# Reading an antibody interface with Cas2e

The starting design is an antibody Fv set against a largely helical surface of Cas2e, a bacterial type I-E CRISPR-associated endoribonuclease.

Target sequence: MALVVVVTRDVADRFRGYLASVMLEVSTGVYVAPRMNKGVRERTWSVLAEWHRCEPRGSVAMVWRERTRSGVSGSRSWGRR

Starting design: VH: EVQLVESGGGLVKPGGSLKLSCTASGFTFSLYYMSWVRQTPEKRLEWVAFINGLSTLIYYPDTVKGRFTISRDNAENTLYLQMSSLKSEDTAIYYCAREEYLAPGYWGLGTTLTVSS VL: DIQMTQSPSSLSASLGGRVTITCKASQDIGSYLAWYQHKPGKGPRLLIHYASKLMPGIPSRFSGSGSGRDYSFSISNLEPEDVATYYCLQNDSYQSFGAGTKLELK

Predicted complex (target, then binder):
Amino acid sequence: MALVVVVTRDVADRFRGYLASVMLEVSTGVYVAPRMNKGVRERTWSVLAEWHRCEPRGSVAMVWRERTRSGVSGSRSWGRR
Amino acid sequence: EVQLVESGGGLVKPGGSLKLSCTASGFTFSLYYMSWVRQTPEKRLEWVAFINGLSTLIYYPDTVKGRFTISRDNAENTLYLQMSSLKSEDTAIYYCAREEYLAPGYWGLGTTLTVSS
Amino acid sequence: DIQMTQSPSSLSASLGGRVTITCKASQDIGSYLAWYQHKPGKGPRLLIHYASKLMPGIPSRFSGSGSGRDYSFSISNLEPEDVATYYCLQNDSYQSFGAGTKLELK
């Protein structure tokens, strides 16, 4: 399990509602999961990506710590950062 | 008015095969994870499979892996479960579900599979 | 493989009362836990997800709490329509259900 952070900007309300339902909203548009495993992370991203294809507006960035190499973080994103 | 209607259940002998279908309406089918969950005669609920919208993430528990295949046809709004090498332990009511927040959220009424000699 | 130990297996309570059901996971599940109500002849109904978040339309007399491995579900002001079997589900690592709790009214 690892810390996962998602930052959104100008996304439709359903993206923010979904993220608030599976993560902790720590600031407007900023979501944190202190202990999210890879499976939950991948499933969460799959939902957001599919919704983006149907409603492509705003931006989402997801960042987490990768333990495969010293200090490396993983990330995924769409839209302008 | 999310609706999920399962069909294809019946009586099958051990070692047999059967394909279940679930027709979905009232939502954009391709945007949602779908799952199969079964209820045994002992009233236990057991997750059987789930699949994401584009069929790129597909998962099974060890109890059915290699014997069951979940699939979907997004053009026909239909979810499938192909079951083979059926055992008496597979006797159950099989529910189709749309996932909400990574958990089965809206469920159909189920279709019954009985595996017996 | 995450095992969910749900207790009690059955319980009986009076109208207007309060009941509590617990689930213990075999490992930390990060609050990825849901609660279901199941009545005969119907599909299960999702009540609570992420340990404590009520689904839209679910009365606030239903509640969930917990973290790590230990989770609780409560119903207050029991009504006749609450007669059902209740299940927990972990959705942290694949999915697995508790064995269920059958609720009856006295």

All structures and binding outcomes here are computed, not measured. Numbering is sequential along each chain, with no antibody scheme applied, and the antibody's residues are marked heavy or light.

The heavy chain covers the target helix running from Val40 to Cys54. Heavy Leu31 lies against target Glu50, Trp51 and Cys54, while heavy Tyr33, Phe50 and Leu102 gather around target Arg43. Heavy Tyr101 reaches across to target Tyr18 and Ser21. Light Tyr32, His49, Tyr50 and Lys53 meet the target stretch from Ala20 to Met23. At a nearby loop, light Asp28 forms a salt bridge with target Arg35, and light Asp92 hydrogen-bonds to target Asn37.

Each mutant is compared with the baseline, the best design up to that point.

## 1. Heavy Leu102Ala

Heavy Leu102Ala, in CDR-H3, is predicted to be strongly deleterious. The leucine rests against target Val22 and Arg43, linking two parts of the site. The mutant cannot be placed reliably, but a methyl group is probably too short to fill that space.

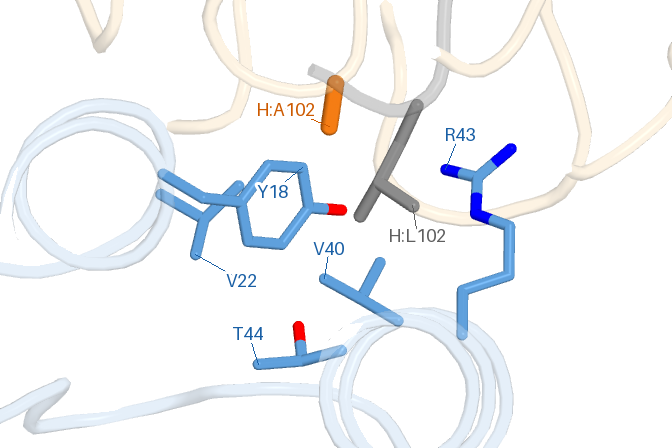
Heavy Leu102Ala, with the old side chain in gray, the new one in orange, and target residues including Val22 and Arg43 in blue. In every panel, a dashed line is a polar contact in that particular model; the text goes by what most predictions agree on, which may be fewer bonds.

## 2. Heavy Leu31Met

With heavy Leu31Met in CDR-H1, the design is predicted to bind worse. Leucine sits on target Glu50, Trp51 and Cys54, and the methionine mutant has no dependable pose. Both side chains are hydrophobic, so the cost may come from trading a branched shape for a flexible, linear one.

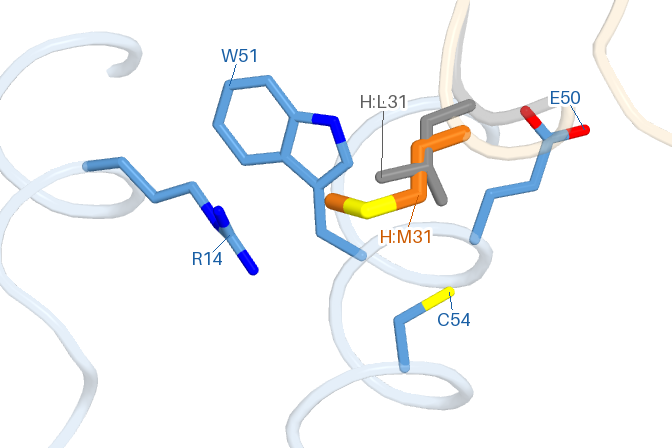
Heavy Leu31Met beside target Glu50, Trp51 and Cys54.

## 3. Light Tyr50Pro

The CDR-L2 mutant light Tyr50Pro is predicted to bind far worse. The tyrosine ring covers target Val22 and Met23. Proline removes that broad surface and may also distort the loop, though without a trustworthy pose the two effects cannot be separated.

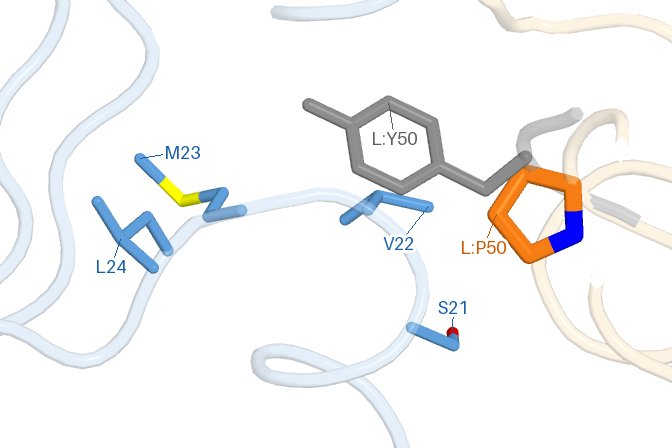
Light Tyr50Pro with target Ser21, Val22, Met23 and Leu24.

## 4. Light Gly30Ile

Light Gly30Ile, in CDR-L1, is predicted to be highly deleterious. The glycine only grazes target Met1 and Arg35, and the mutant's placement is uncertain. Perhaps there is no room for a bulky side chain, or the loop needs glycine's backbone freedom.

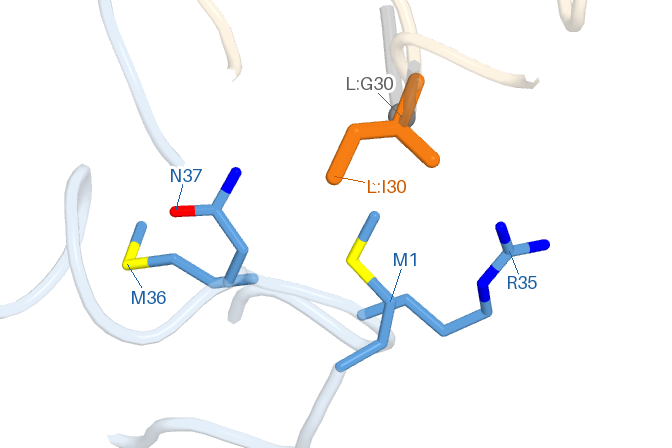
Light Gly30Ile near target Met1 and Arg35.

## 5. Light Asn91Gly

Light Asn91Gly, in CDR-L3, is predicted to be beneficial. Asparagine makes only marginal contact with target Val40 and Arg43, whereas the glycine backbone hydrogen-bonds to that arginine. Replacing the asparagine seems to let the main chain settle into a useful position. This mutant becomes the baseline.

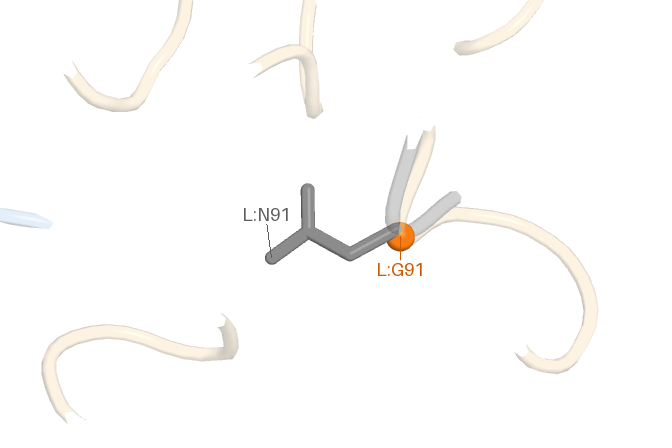
Light Asn91Gly, with no target residue near enough to be drawn.

## 6. Heavy Leu31Tyr

The design carrying heavy Leu31Tyr is predicted to bind much worse. In the baseline, leucine contacts target Glu50, Trp51 and Cys54, and its backbone hydrogen-bonds to the tryptophan. No reliable pose emerges with tyrosine, whose rigid ring may be too large for this patch.

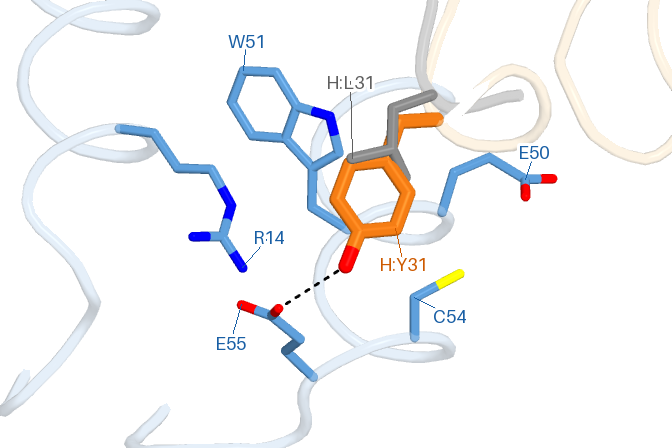
Heavy Leu31Tyr among target Arg14, Glu50, Trp51 and Cys54.

## 7. Heavy Leu102Thr

Heavy Leu102Thr is predicted to be severely deleterious. The baseline leucine lies on target Val22 and Arg43, with a backbone hydrogen bond to the latter. The mutant's pose is unresolved, but the shorter, more polar threonine plausibly fails to span the gap, as with alanine.

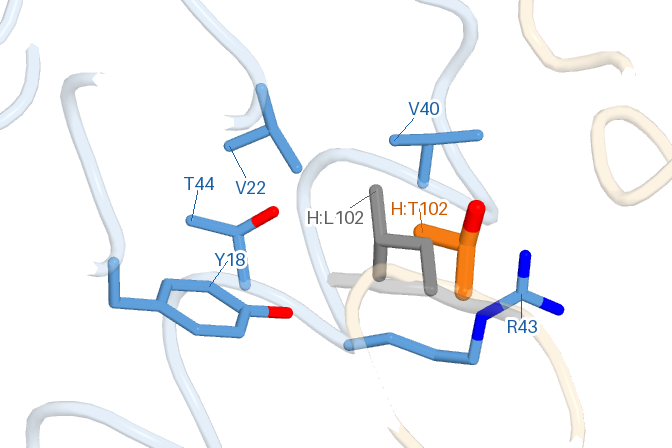
Heavy Leu102Thr with target Tyr18, Val22 and Arg43.

## 8. Heavy Leu54Gly and light Tyr94Gly

Together, heavy Leu54Gly in CDR-H2 and light Tyr94Gly in CDR-L3 are predicted to be beneficial. The heavy substitution gives up most of the leucine's contact with target Glu50, while light position 94 only brushes target Arg43 before and after. These contacts do not explain the gain, and neither substitution can be credited alone. Both enter the baseline.

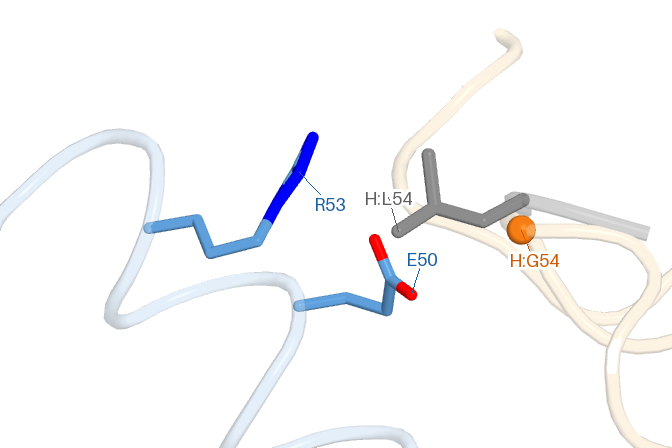
Heavy Leu54Gly near target Glu50 and Arg53.

## 9. Heavy Leu31Ile and heavy Tyr32Asn

The CDR-H1 pair heavy Leu31Ile and Tyr32Asn is predicted to be neutral. Isoleucine keeps the leucine's contacts with target Trp51 and Cys54 and also reaches target Glu50, which gains hydrogen bonds from heavy Asn52 and the heavy Gly53 backbone. Heavy position 32 loses its faint contact with the tryptophan. A branched aliphatic residue of leucine's size appears acceptable, at least in this pairing, but neither substitution is kept.

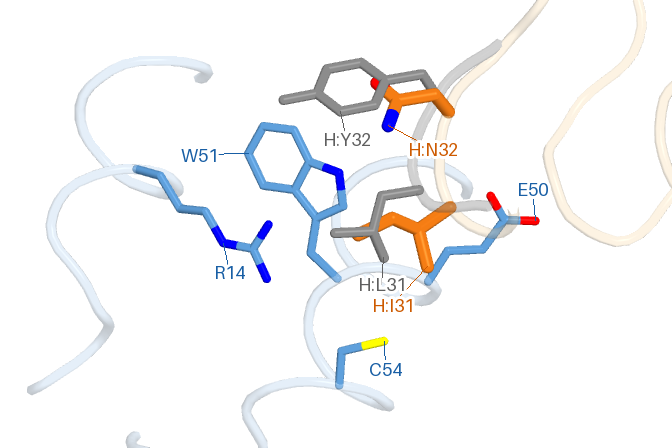
Heavy Leu31Ile and Tyr32Asn beside target Glu50, Trp51 and Cys54.

## 10. Heavy Tyr33Gln

With heavy Tyr33Gln in CDR-H1, the design is predicted to bind better. The baseline tyrosine lies across target Arg43, Ser46 and Val47. Glutamine stays against the valine while hydrogen-bonding to the serine and to the arginine's backbone, so a flexible amide may better suit the helix's exposed polar groups.

The surroundings shift too. Heavy Leu57 now leans on target Glu42 and heavy Tyr59 hydrogen-bonds to it, while heavy Glu99 loses a salt bridge to target Arg43 and light Tyr32 loses its packing against target Val22. The substitution is carried forward.

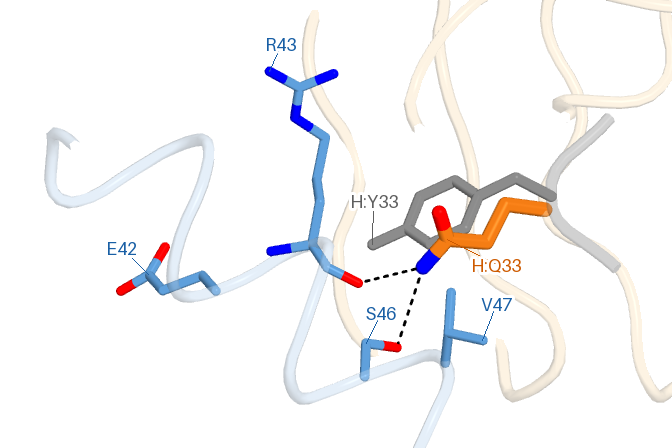
Heavy Tyr33Gln with target Glu42, Arg43, Ser46 and Val47.

## 11. Light Ile29Val

Light Ile29Val, in CDR-L1, leaves predicted binding about the same. Either side chain only skims target Met1, so one carbon fewer probably matters little. Light Asp92 picks up contact with that methionine, but the baseline stands.

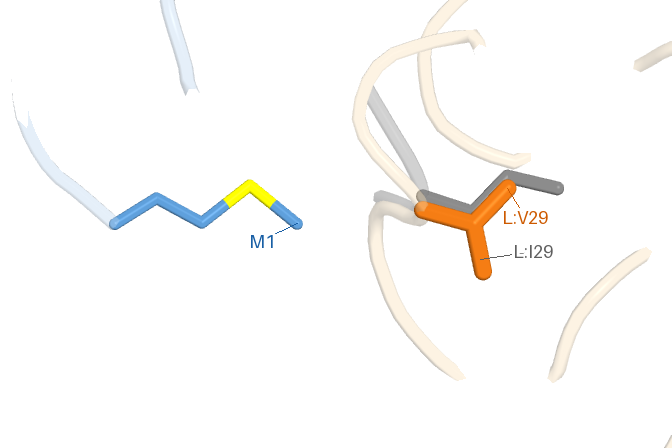
Light Ile29Val near target Met1.

## 12. Heavy Leu31Arg and light His49Glu

Combining heavy Leu31Arg with the framework substitution light His49Glu is predicted to be strongly deleterious. Arginine retains the contacts with target Trp51 and Cys54 but brings a positive charge close to target Arg14. Glutamate loses the histidine's packing against target Ser21 and its hydrogen bond to that residue's backbone.

Elsewhere, heavy Gln33 loses its bond to the target Arg43 backbone, heavy Tyr59 its packing against that arginine, and light Asp28 its packing against target Arg35. Charge repulsion and the lost hold on the serine are both plausible causes.

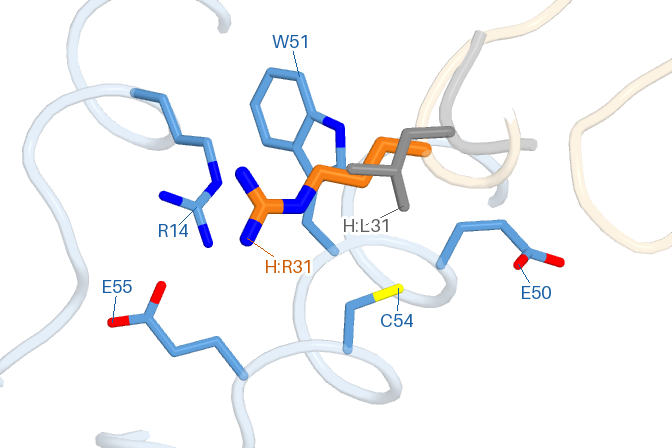
Heavy Leu31Arg with target Arg14, Trp51 and Cys54.

## 13. Light Gly91Leu

Light Gly91Leu is predicted to be neutral and is not kept. The backbone hydrogen bond to target Arg43 survives. New bonds also form from heavy Asn52 and Gly53 to target Glu50, and from the heavy Leu102 backbone to target Arg43, without a net gain. Since leucine fits, glycine's earlier advantage over asparagine is unlikely to reflect size alone.

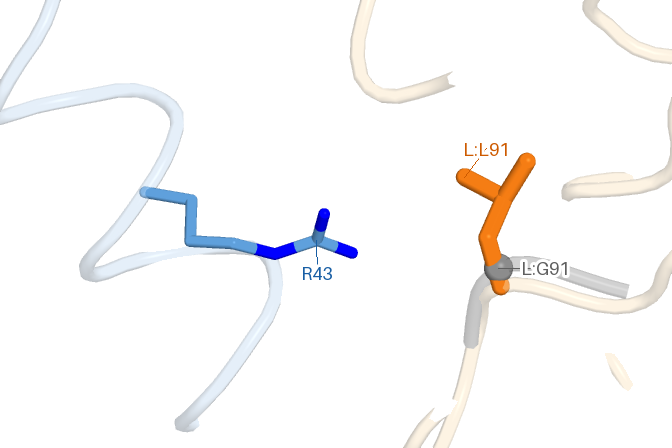
Light Gly91Leu beside target Arg43.

## 14. Heavy Glu99Asp

Predicted binding is essentially unchanged by heavy Glu99Asp in CDR-H3. The glutamate has had no stable target contact since its salt bridge disappeared in mutant 10, and the shorter aspartate finds none either. Glutamate stays.

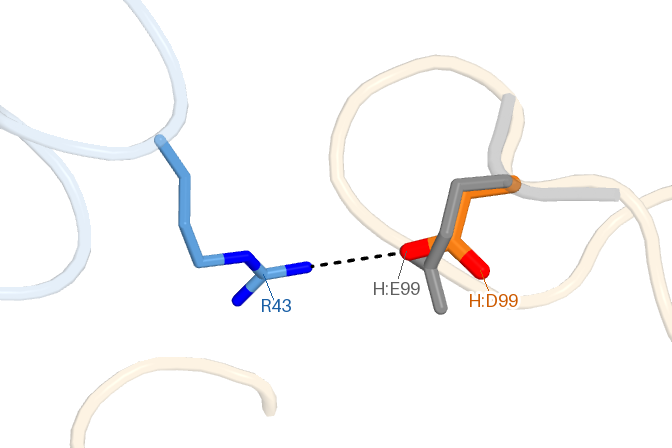
Heavy Glu99Asp near target Arg43.

## 15. Heavy Leu102Lys

The heavy Leu102Lys mutant is predicted to bind far worse. Lysine keeps the leucine's contacts with target Val22 and Arg43, extends to target Val40 and Thr44, and hydrogen-bonds to target Tyr18 and Thr44. Heavy Asn52 and light Tyr32 also gain contacts, but heavy Gln33 and light His49 lose their bonds to the target backbone, and heavy Tyr59 comes off target Arg43.

The new hydrogen bonds probably do not repay the cost of stripping water from a charged amine in a partly hydrophobic site.

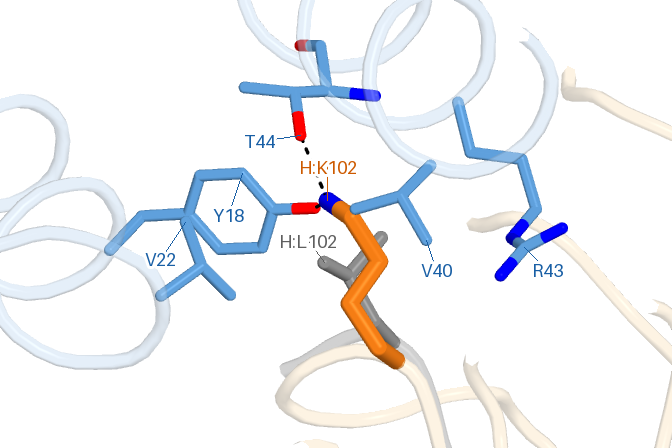
Heavy Leu102Lys among target Tyr18, Val22, Val40, Arg43 and Thr44.

## 16. Heavy Tyr59His

Heavy Tyr59His, in CDR-H2, is predicted to be neutral. Histidine gives up both the tyrosine's hydrogen bond to target Glu42 and its packing against target Arg43. Heavy Leu57 now meets that arginine and may compensate, or the lost contacts may simply be worth little. The baseline keeps tyrosine.

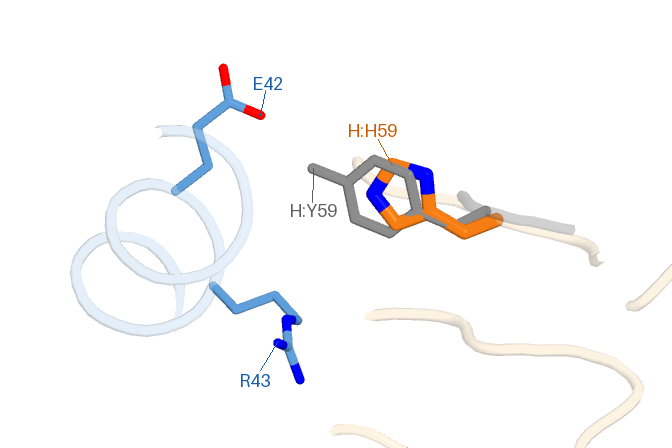
Heavy Tyr59His with target Glu42 and Arg43.

## 17. Heavy Gly54Leu and light Gly91Val

With heavy Gly54Leu and light Gly91Val, the design is predicted to bind about as well as the baseline, which is retained. The restored leucine lies against target Glu50 and keeps the glycine's backbone bond to it, while valine preserves the backbone bond to target Arg43. Heavy Asn52 and Gly53 add bonds to the same glutamate, and light Asp92 settles against target Asn37.

Leucine's return at no apparent cost hints that light Tyr94Gly matters more in mutant 8, although no mutant isolates it.

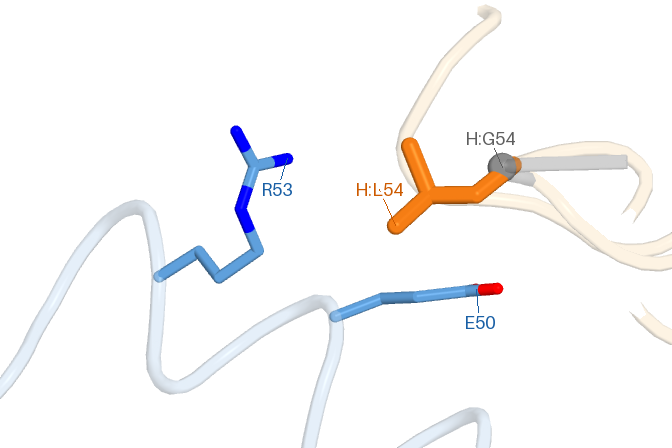
Heavy Gly54Leu beside target Glu50 and Arg53.

## 18. Light Gly91Ser and light Ser93Val

The CDR-L3 pair light Gly91Ser and Ser93Val is predicted to be neutral. Light position 91 again holds its backbone bond to target Arg43, now joined by one from light Asp92. Light position 93 stays at the fringe of target Asn37, where side-chain chemistry may count for little. Neither substitution is adopted.

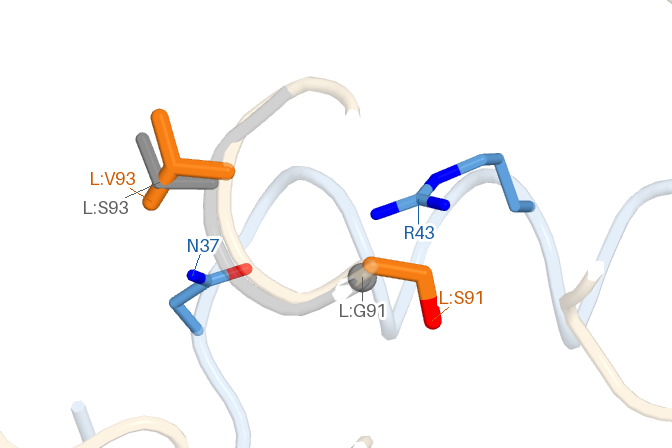
Light Gly91Ser and Ser93Val with target Asn37 and Arg43.

## The final design

The best design overall is mutant 10, which carries heavy Tyr33Gln and Leu54Gly with light Asn91Gly and Tyr94Gly. It is predicted to bind far better than the starting design, and its interface is modelled with confidence.

Final sequence: VH: EVQLVESGGGLVKPGGSLKLSCTASGFTFSLYQMSWVRQTPEKRLEWVAFINGGSTLIYYPDTVKGRFTISRDNAENTLYLQMSSLKSEDTAIYYCAREEYLAPGYWGLGTTLTVSS VL: DIQMTQSPSSLSASLGGRVTITCKASQDIGSYLAWYQHKPGKGPRLLIHYASKLMPGIPSRFSGSGSGRDYSFSISNLEPEDVATYYCLQGDSGQSFGAGTKLELK

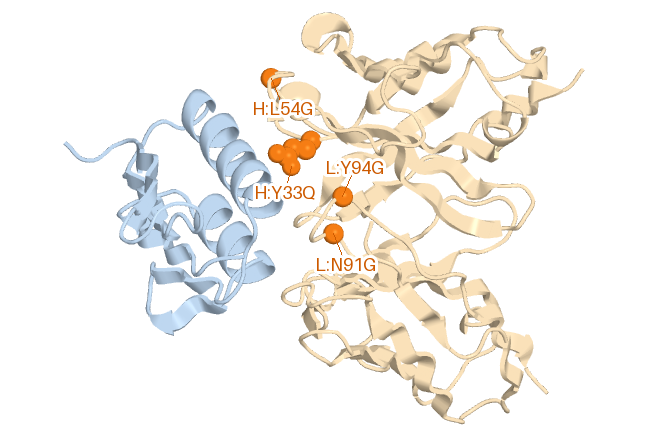
The whole final complex, with the target in pale blue, the binder in pale orange, and side chains that differ from the start as orange spheres.

## What Cas2e wants from a binder

The predictions favor a binder that holds both the target helix around Arg43 and the target stretch from Ala20 to Met23. Heavy position 102 bridges them and does best with leucine, which is much preferred to alanine, threonine or lysine. Heavy position 31, against target Trp51 and Cys54, favors a medium-sized, branched hydrophobe: leucine, or apparently isoleucine. Methionine and tyrosine are disfavored there, and a positive charge near target Arg14 is suspect, though it appears only in a double mutant.

Among polar contacts, the predictions favor glutamine over tyrosine at heavy position 33, where the amide reaches target Ser46 and the target Arg43 backbone. Light position 91 seems to work through its main chain, since glycine, leucine, valine and serine all keep the bond to that arginine which the starting asparagine lacks.

The predictions also favor keeping light Tyr50 over target Val22 and Met23, light Gly30 beside target Arg35 and, less certainly, light His49 against target Ser21. Proline at light position 50 and isoleucine at light position 30 are best avoided. Light positions 29 and 93 and heavy positions 32, 54, 59 and 99 appear more forgiving of the substitutions tried. Added hydrogen bonds alone are a poor guide: those to target Glu50 repeatedly appear without any predicted gain in binding.